Interviewer: The target is a PqqD family protein from Runella: MDISPTQKFKLSSNQVSSSLDNETIILNHDAGVYYGLDEVGTLVWEQLQQNPATVEELTKVIVEEFDIDESTCENDIKALLKELMDEKLVEPVY

The starting antibody Fv, numbered sequentially along each chain: VH: EVQLQQSGAELVKPGASVKLSCTSSGFTFISQSTQWVKQRPEEGLEWIGRIYLFSGNTKYDPKFQGKATITVDTSSNTAYLQLNSLTSEDTALYYCTREKRILSIVVAYWGQGTLVTVSA VL: DIQMTQSPASLSASVGETVTITCRASGNVIYALSWFQQKQGKSPQLLVYSGSNRKDGVPSRFSGSGSGTQYSLKINSLQPEDFGTYYCQHDYGRPYTFGGGTKLEIK

Here is the predicted structure of the unmutated complex.
Amino acid sequence: MDISPTQKFKLSSNQVSSSLDNETIILNHDAGVYYGLDEVGTLVWEQLQQNPATVEELTKVIVEEFDIDESTCENDIKALLKELMDEKLVEPVY
Amino acid sequence: EVQLQQSGAELVKPGASVKLSCTSSGFTFISQSTQWVKQRPEEGLEWIGRIYLFSGNTKYDPKFQGKATITVDTSSNTAYLQLNSLTSEDTALYYCTREKRILSIVVAYWGQGTLVTVSA
Amino acid sequence: DIQMTQSPASLSASVGETVTITCRASGNVIYALSWFQQKQGKSPQLLVYSGSNRKDGVPSRFSGSGSGTQYSLKINSLQPEDFGTYYCQHDYGRPYTFGGGTKLEIK
């Protein structure tokens, strides 16, 4: 699924999470499955905990924190959001 | 596909230092870590520490603080393990591993290992 | 720091048997527990992550379970290629730690 640059995303309500040392663990209650996020995934997750956001907005947050190429970051964030949606941890806002 | 190539075997004297390398090829995710693992013949696996590729943030097992220093060169996609003040207890096989943790899919790649032999 | 106590240290079993290896954490690891297999002369290979999630390509006879401080790796219907050493690892937030290993020998 292609992600529109203007599409906002939010966390689903069917999960709980805990973060420690820039890593996150997530429980999907319906699936009874645990997931992990590393450093950048944690920062994306934490931004979505505050507000719904677009890929562009998330990319800006990440490139401000890390010295990385913006287009590489955008592509990786798109891939992350697609996986979060596939696991029903994130959903689009209409 | 990610491939990890580690530097060659080292024969070193007690008290010296050694710097091992681990170079990856293939795609790079912004949120990747390189970890180092020690394995002595009669011992199991010991986690040394990890470094995040782009932030440079490190975490070490307390047993290796002062002994090990992990660094990264993002331009060459190479992580390094420096071991200081070598003793016979540092004789071991050292693995690098790269992990990408995306939710329910954990992808872990291991290098071939680098043998370090500390001998007088 | 979390300490991982793995048992048994060694195990001998026949092809076709079912075996269980356990790993006890000194504190709650919140399902951040992985299982690795190391065959002689090879790098370790991931079998199970996040307590019970089997890595793609790992045979279904391997299953992980547990919660809190107690986790298990079960191997149903042992095959000759299953011999080797198995390690658990805690891998969330704090320094990661391995269990002491279980050497599985096939009779």
């Amino acid at each position: 699924m292609d992600i529109s640059p203007t599409q906002k995303f939010k966390l689903s309500s069917n999960q709980v999470s805990s973060s420690l040392d820039n890593e996150t663990i997530i429980l999907n209650h319906d699936a009874g499955v645990y997931y992990g996020l590393d450093e950048v995934g944690t920062l994306v997750w934490e931004q979505l905990q505050q507000n719904p956001a677009t890929v562009e907005e998330l990319t800006k947050v990440i490139v401000e924190e890390f010295d990385i190429d913006e287009s590489t970051c955008e592509n990786d964030i798109k891939a992350l959001l697609k996986e979060l949606m596939d696991e029903k941890l994130v959903e689009p806002v209409y | 596909e990610v491939q990890l190539q580690q530097s060659g075997a080292e024969l070193v004297k007690p008290g010296a230092s050694v710097k091992l390398s681990c170079t990856s090829s293939g795609f790079t995710f912004i949120s990747q870590s390189t970890q180092w693992v020690k394995q002595r013949p009669e011992e199991g696996l010991e986690w040394i520490g990890r470094i995040y590729l782009f932030s440079g943030n490190t975490k070490y097992d307390p047993k290796f603080q002062g002994k090990a220093t992990i660094t990264v060169d993002t331009s060459s996609n190479t992580a390094y393990l420096q071991l200081n003040s070598l003793t016979s207890e540092d004789t071991a096989l050292y693995y690098c591993t790269r992990e990408k943790r995306i939710l329910s899919i954990v992808v872990a790649y291991w290098g071939q290992g680098t043998l370090v032999t500390v001998s007088a | 720091d979390i300490q991982m106590t793995q048992s048994p240290a060694s195990l001998s079993a026949s092809v076709g048997e079912t075996v269980t290896i356990t790993c006890r954490a000194s504190g709650n690891v919140i399902y951040a527990l992985s299982w690795f297999q190391q065959k002689q002369g090879k790098s370790p290979q991931l079998l199970v992550y996040s307590g019970s999630n089997r890595k793609d390509g790992v045979p279904s006879r391997f299953s992980g379970s547990g919660s809190g401080t107690q986790y298990s790796l079960k191997i149903n219907s042992l095959q000759p290629e299953d011999f080797g050493t198995y390690y658990c690892q805690h891998d969330y937030g704090r320094p990661y730690t391995f269990g002491g290993g279980t050497k599985l020998e096939i009779k």

Designer: Every structure and every effect on binding here is a computational prediction, not a measurement.

Interviewer: What happens to binding with heavy Ile30 to Val and light Ile30 to Leu?

Designer: It likely stays put, so the start remains the template. The start has no reliable placement on the target for comparison. In the mutant, heavy Val30 meets target Ile68, and light Leu30 grazes target Tyr34.

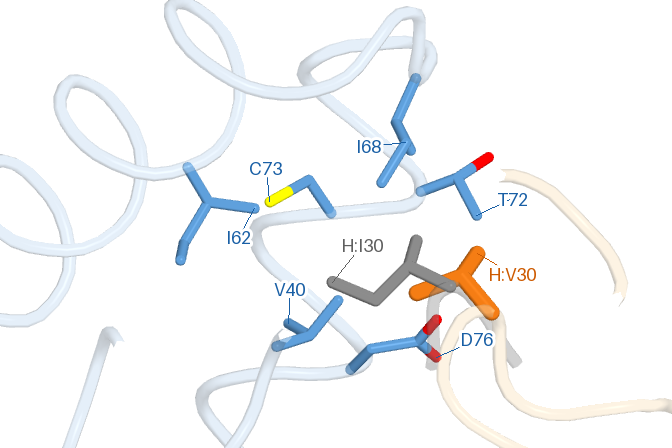
Heavy Ile30 to Val near target Val40, Ile68 and Asp76, with the old side chain gray, the new one orange and target residues blue. Each close-up shows one of several predicted models, with close polar atoms joined by dashes; the discussion ignores those that don't recur across predictions.

Interviewer: With heavy Ile105 to Gln and light Tyr96 to Ser, would it hold more firmly?

Designer: No, about as firmly as before, by prediction. Neither new polar side chain, each in its chain's CDR3, finds a lasting partner. The template stands.

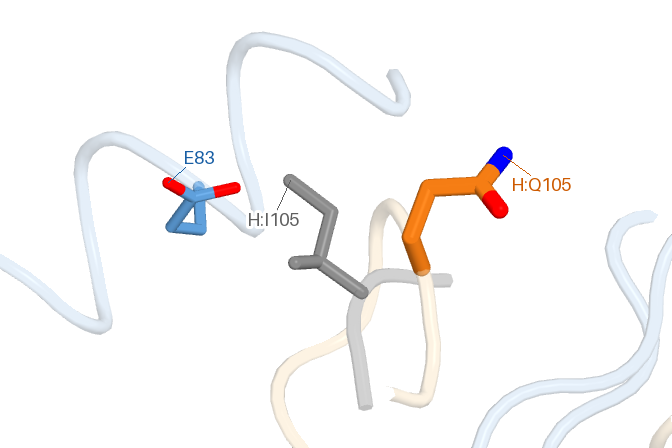
Heavy Ile105 to Gln, with target Glu83.

Interviewer: What are heavy Gln32 to Met and heavy Arg101 to Leu likely to do?

Designer: Likely nothing, so neither is kept. Met32 in CDR-H1 brushes target Asp38, and Leu101 in CDR-H3 lies against target Glu83. Greasy side chains presumably offer these acids little.

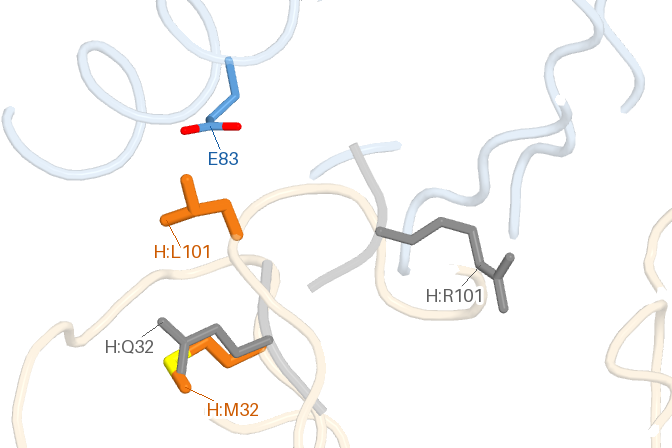
Heavy Arg101 to Leu and Gln32 to Met, with target Glu83 and the old binder overlaid on the new pose.

Interviewer: Does binding survive heavy Ser104 to Thr intact?

Designer: Yes, and it is predicted to improve, making this the template. The binder now has a credible pose, yet Thr104 only skims target Tyr35, too little to explain the gain. Its branched side chain might steady CDR-H3.

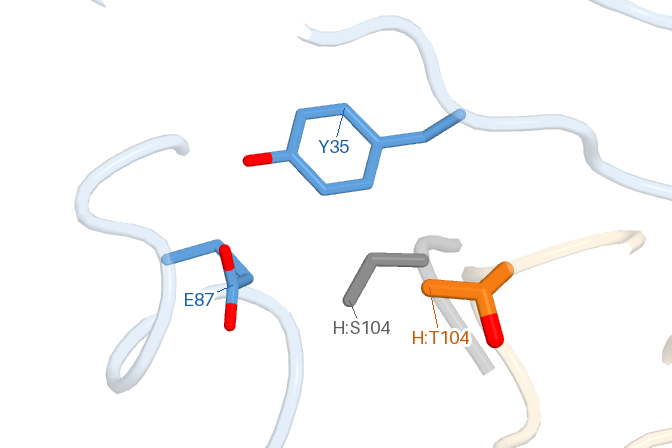
Heavy Ser104 to Thr, with target Tyr35 and Glu87.

Interviewer: Do heavy Tyr52 to Phe, Phe54 to Met and Asn57 to Tyr, plus light Ala32 to Gly, leave affinity intact?

Designer: No, predicted affinity drops, and we keep the template. In CDR-H2, Tyr52 and Asn57 give up hydrogen bonds to target Glu23 and Glu39, while position 54 trades target Val40 and Ile68 for Phe66. Light Gly32 loses target Tyr34, and the pose moves. Losing donors beside acids may hurt, but no substitution is isolated.

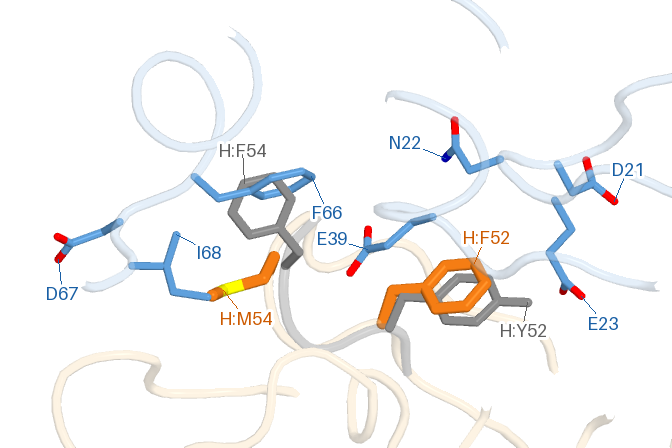
Heavy Tyr52 to Phe and Phe54 to Met near target Glu23, Glu39, Phe66 and Ile68, with the old binder overlaid on the new pose.

Interviewer: Should I expect heavy Ile30 to Val, alone, to change binding?

Designer: Yes, expect a change for the worse, so Ile stays. Val keeps target Val40 and Asp76, swaps Ile77 for Ile68 and adds a backbone hydrogen bond to Asp76. But heavy Ile102 and Leu103 lose target Leu80 and Leu37. The shorter side chain may seat the binder less well, a cost perhaps hidden earlier by the uncertain pose.

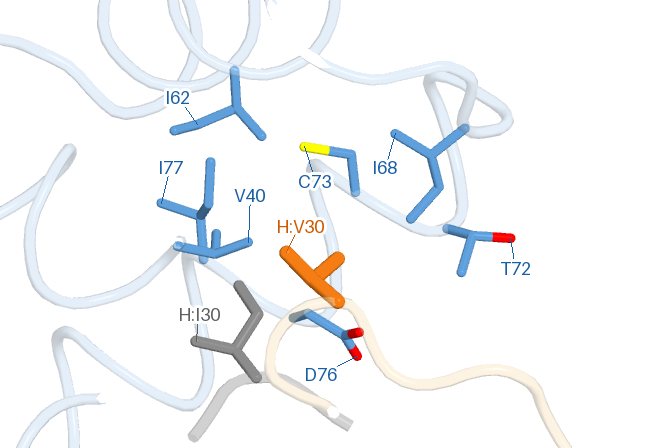
Heavy Ile30 to Val, with target Val40, Ile68, Asp76 and Ile77.

Interviewer: What happens with heavy Phe29 to Tyr and Ser31 to Phe, plus light Tyr92 to Phe and Gly93 to Phe?

Designer: Binding likely goes up, and this becomes the template. Heavy Phe31 gives up serine's hydrogen bonds to target Asp38 but spreads across Asp38, Val40, Gly41, Asp76 and Leu80. In CDR-L3, Phe92 goes from Tyr's faint contact to covering target Glu23, Thr24, Gly36 and Leu37. Phe93 reaches target Leu20, Glu23 and Ile25, where Gly held nothing. Heavy Tyr29 loses a backbone bond to target Asp76. Burying more nonpolar surface probably helps, though the credit is shared.

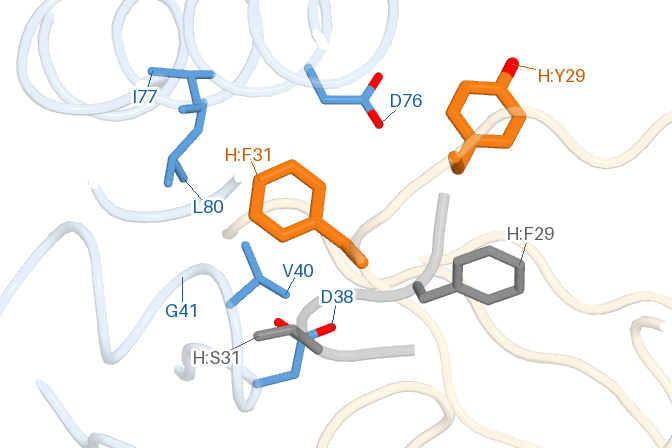
Heavy Ser31 to Phe and Phe29 to Tyr near target Asp38, Val40, Asp76 and Leu80, with the old binder overlaid on the new pose.

Interviewer: Would light Ile30 to Tyr give a firmer hold?

Designer: No, the modelled hold is about the same, and Ile stays. This CDR-L1 residue rests on target Ile25 and Tyr34, whereas Tyr only grazes Tyr34. The pose shifts: heavy Tyr52 loses target Glu23 while heavy Phe31 gains target Ile77, so losses and gains may cancel.

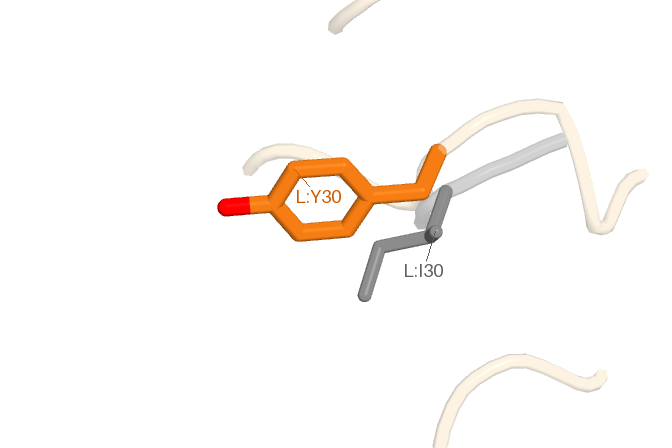
Light Ile30 to Tyr, with the old binder overlaid on the new pose and no target residue close enough to draw.

Interviewer: What are heavy Ile30 to Val, Phe31 to His and Phe54 to Leu, with light Ile30 to Phe, likely to do?

Designer: Likely diminish binding, so the template holds. Heavy Val30 retains only target Asp76, His31 makes no lasting contact, and Leu54 keeps target Phe66 but loses Ile68. Light Phe30 loses target Ile25. Nonpolar contact thins at every changed position, plausibly a joint cost.

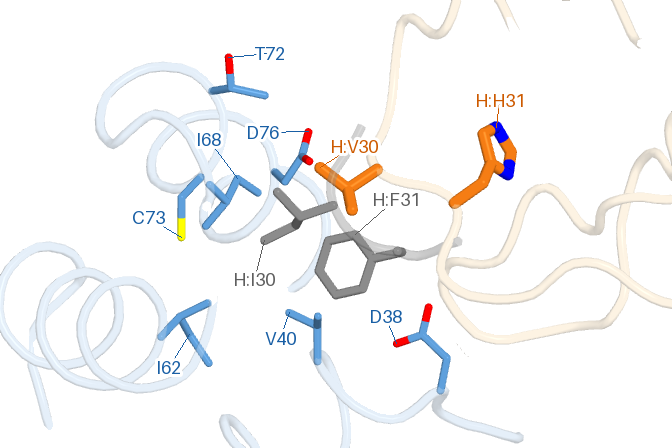
Heavy Ile30 to Val and Phe31 to His, with target Asp38, Val40, Ile68 and Asp76.

Interviewer: Does binding survive heavy Gln32 to Leu intact?

Designer: No, it is predicted to weaken, and Gln stays. Gln lightly touches target Asp38 and Glu39, while Leu makes a backbone hydrogen bond to Asp38. The contacts don't explain the drop, though a polar side chain may suit these acidic neighbours better.

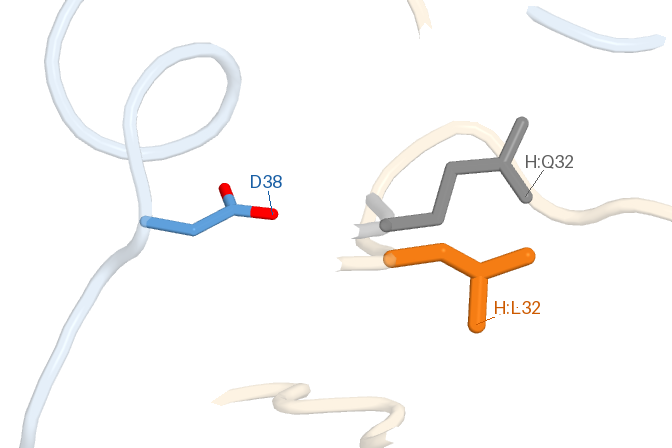
Heavy Gln32 to Leu, with target Asp38.

Interviewer: Does heavy Phe54 to Val leave affinity intact?

Designer: No, computed affinity drops sharply, so Phe stays. Val still touches target Phe66 and Ile68, but the backbone bonds from heavy 54 and 55 to target Glu39 vanish, and heavy Phe31 loses target Asp38 and Gly41. The large ring may brace both loops against the target.

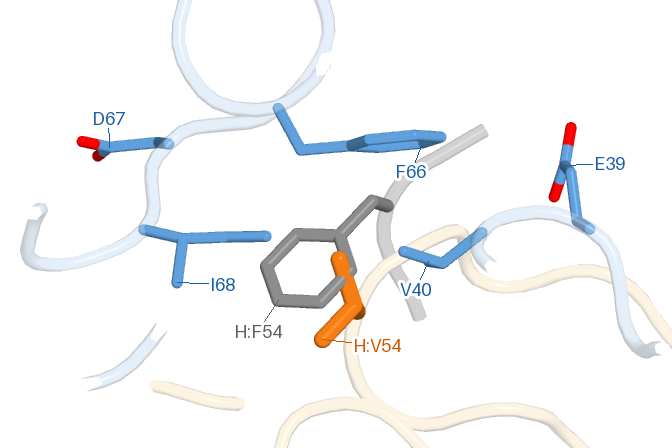
Heavy Phe54 to Val, with target Glu39, Phe66 and Ile68.

Interviewer: Should I expect heavy Phe31 to His, by itself, to change binding?

Designer: Yes, for the worse in the prediction, so the template is unchanged. His hydrogen-bonds to target Asp38 and keeps Val40 and Leu80, but loses Gly41 and Asp76, and the pose shifts. This site between helices seems to reward a nonpolar ring over an extra hydrogen bond.

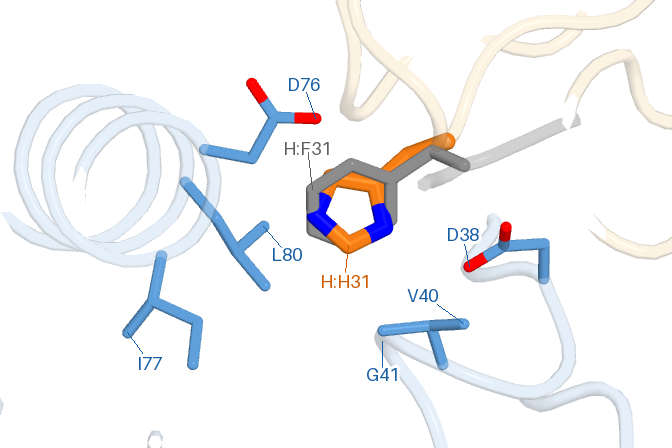
Heavy Phe31 to His, with target Asp38, Val40, Gly41, Asp76 and Leu80.

Interviewer: What happens with heavy Thr104 to Asn and light Tyr31 to Glu?

Designer: Binding likely goes up, and both enter the template. Heavy Thr104 contacts target Tyr35 and Glu87 and hydrogen-bonds to Glu83. Asn keeps Tyr35 and instead bonds to the backbone of target Tyr34 and Gly36. An amide both donates and accepts hydrogen bonds, which suits a strand's exposed edge. Light Glu31 retains little of Tyr's contact with target Tyr34. Asn looks the likelier contributor, but isn't tested alone.

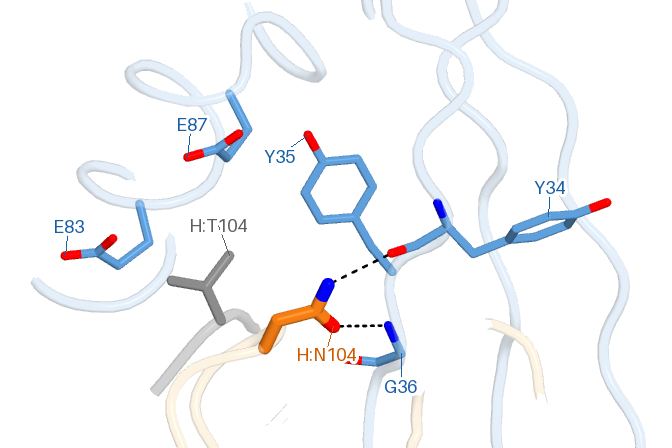
Heavy Thr104 to Asn, with target Tyr34, Tyr35, Gly36, Glu83 and Glu87.

Interviewer: With heavy Phe31 to Leu and Arg101 to Glu, plus light Ile30 to Leu and Phe93 to Ser, would it hold more firmly?

Designer: No, far less firmly, by prediction, so none is kept. The binder can no longer be placed reliably. Two well-packed rings disappear, and an acid replaces the Arg near target Asp38. Any of these could contribute.

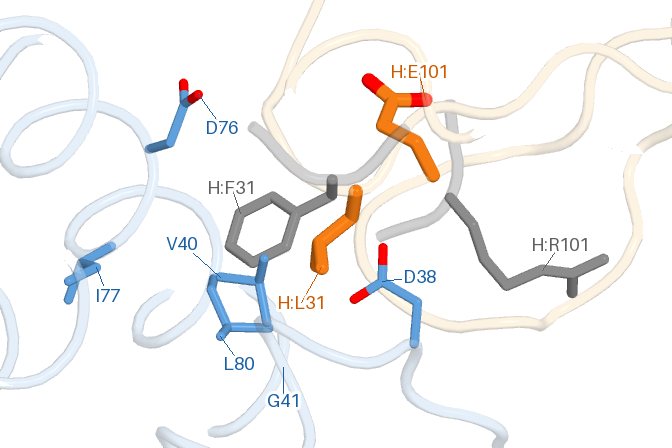
Heavy Phe31 to Leu and Arg101 to Glu, with target Asp38, Val40, Asp76 and Leu80.

Interviewer: What's heavy Arg50 to Ile likely to do?

Designer: Likely diminish binding greatly, so Arg stays. In CDR-H2 it forms a salt bridge with target Glu23, while Ile finds no partner. Heavy Lys59 loses its bridge to Glu23 too, and a new one from light Arg94 to target Asp21 evidently doesn't compensate. Positive charge here appears important.

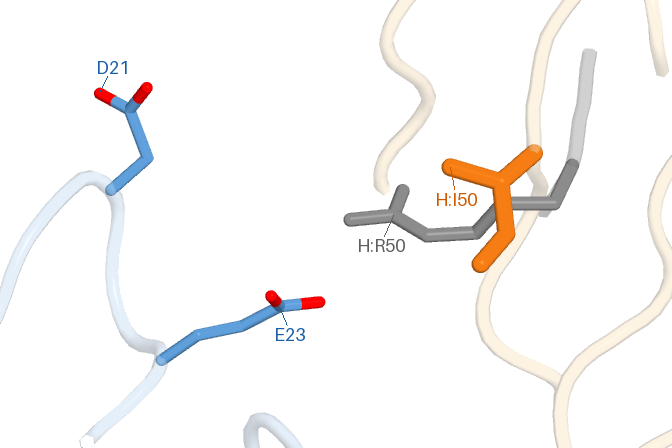
Heavy Arg50 to Ile, with target Asp21 and Glu23.

Interviewer: Does binding survive heavy Ile30 to Thr, Phe31 to His and Asn104 to Thr, with light Glu31 to Gly?

Designer: No, it is predicted to weaken greatly, and the template remains. Heavy Thr30 and His31 hydrogen-bond to target Asp76, but much of their nonpolar packing goes. Heavy Thr104 loses Asn's bonds to the target strand, light Gly31 holds nothing, and the pose moves. The new polar contacts seem a poor exchange.

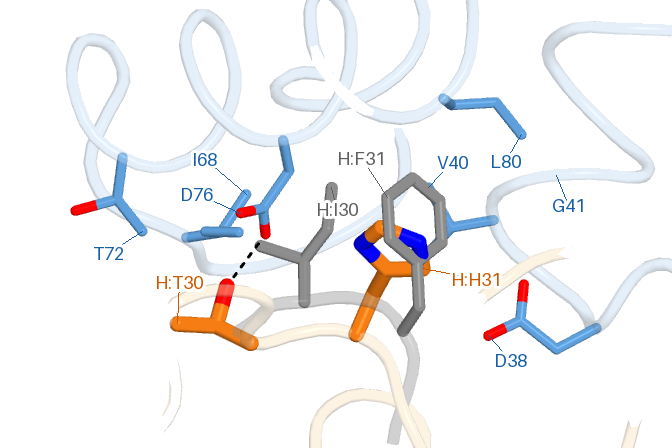
Heavy Phe31 to His and Ile30 to Thr, with target Val40, Ile68, Asp76 and Leu80.

Interviewer: Do heavy Phe54 to Leu and light Ile30 to Tyr leave affinity intact?

Designer: No, predicted affinity drops, so neither is kept. Heavy Leu54 still meets target Phe66 and Ile68, but heavy Phe31 loses target Asp38 and Gly41, as with Val54. Light Tyr30 loses target Ile25. Since that substitution alone is neutral on an earlier template, I suspect the missing ring at 54.

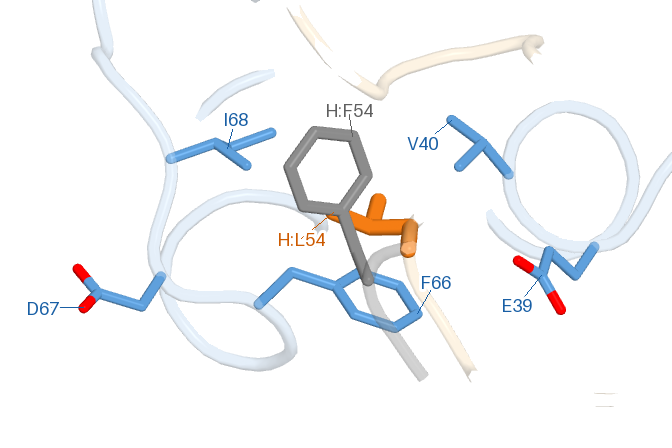
Heavy Phe54 to Leu, with target Glu39, Phe66 and Ile68.

Interviewer: Should I expect heavy Asn57 to Ile and Leu103 to Glu to change binding?

Designer: Yes, expect it to be much worse, with no dependable pose left. In the template, Leu103 nestles among target Tyr35, Leu37, Leu84 and Leu89, beside Glu83 and Glu87. Glu would probably bury a charge next to like charges. Ile57 also cannot make Asn's hydrogen bond to target Glu39, so the causes can't be separated.

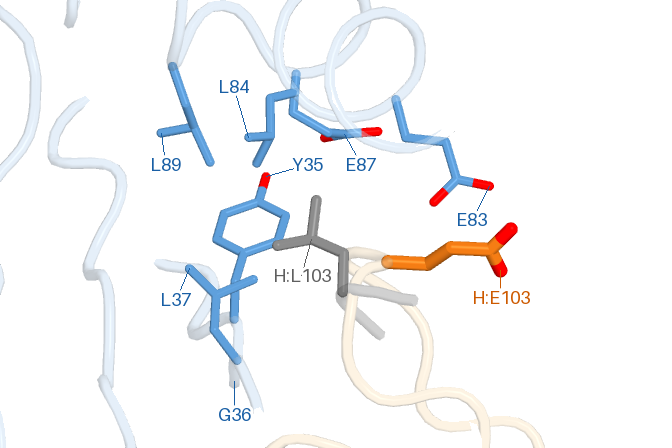
Heavy Leu103 to Glu, with target Tyr35, Leu37, Glu83, Leu84, Glu87 and Leu89.

Interviewer: Which design comes out best?

Designer: The template carrying heavy Tyr29, Phe31 and Asn104 with light Glu31, Phe92 and Phe93. It is predicted to bind far better than the start, with moderate confidence in its interface.

Its sequence: VH: EVQLQQSGAELVKPGASVKLSCTSSGFTYIFQSTQWVKQRPEEGLEWIGRIYLFSGNTKYDPKFQGKATITVDTSSNTAYLQLNSLTSEDTALYYCTREKRILNIVVAYWGQGTLVTVSA VL: DIQMTQSPASLSASVGETVTITCRASGNVIEALSWFQQKQGKSPQLLVYSGSNRKDGVPSRFSGSGSGTQYSLKINSLQPEDFGTYYCQHDFFRPYTFGGGTKLEIK

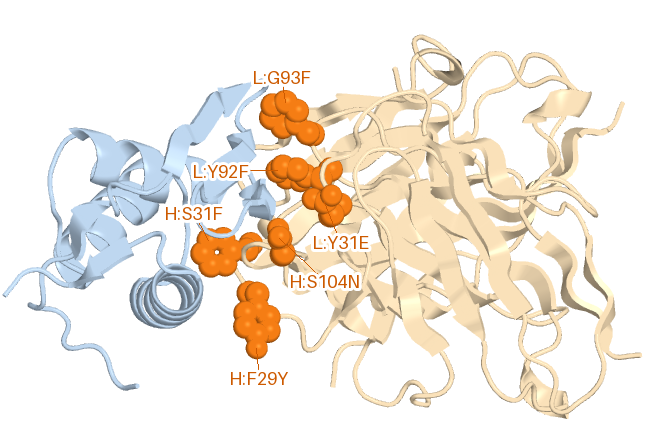
The final complex, with the target pale blue, the binder pale orange and side chains that differ from the start as orange spheres.

Interviewer: What does this target want from a binder?

Designer: The predictions favor large nonpolar side chains on its hydrophobic patches: heavy Ile30 and Phe31 around target Val40, and heavy Phe54 against target Phe66 and Ile68. Heavy Leu103 by target Leu37 and Leu84, and light Phe92 and Phe93 over the target strands, fit that pattern, though none is tested alone.

They also favor positive charges and hydrogen-bond donors facing its acids: heavy Arg50, Lys59 and Tyr52 at target Glu23, and heavy Ser55 and Asn57 at target Glu39. An amide at heavy 104 appears to suit the backbone of target Tyr34 and Gly36.

They argue against shrinking heavy 30 or 54, making heavy 31 polar, putting a greasy residue at heavy 32 or losing the charge at heavy 50. More tentatively, they disfavor acids at heavy 101 and 103, where the target is already acidic.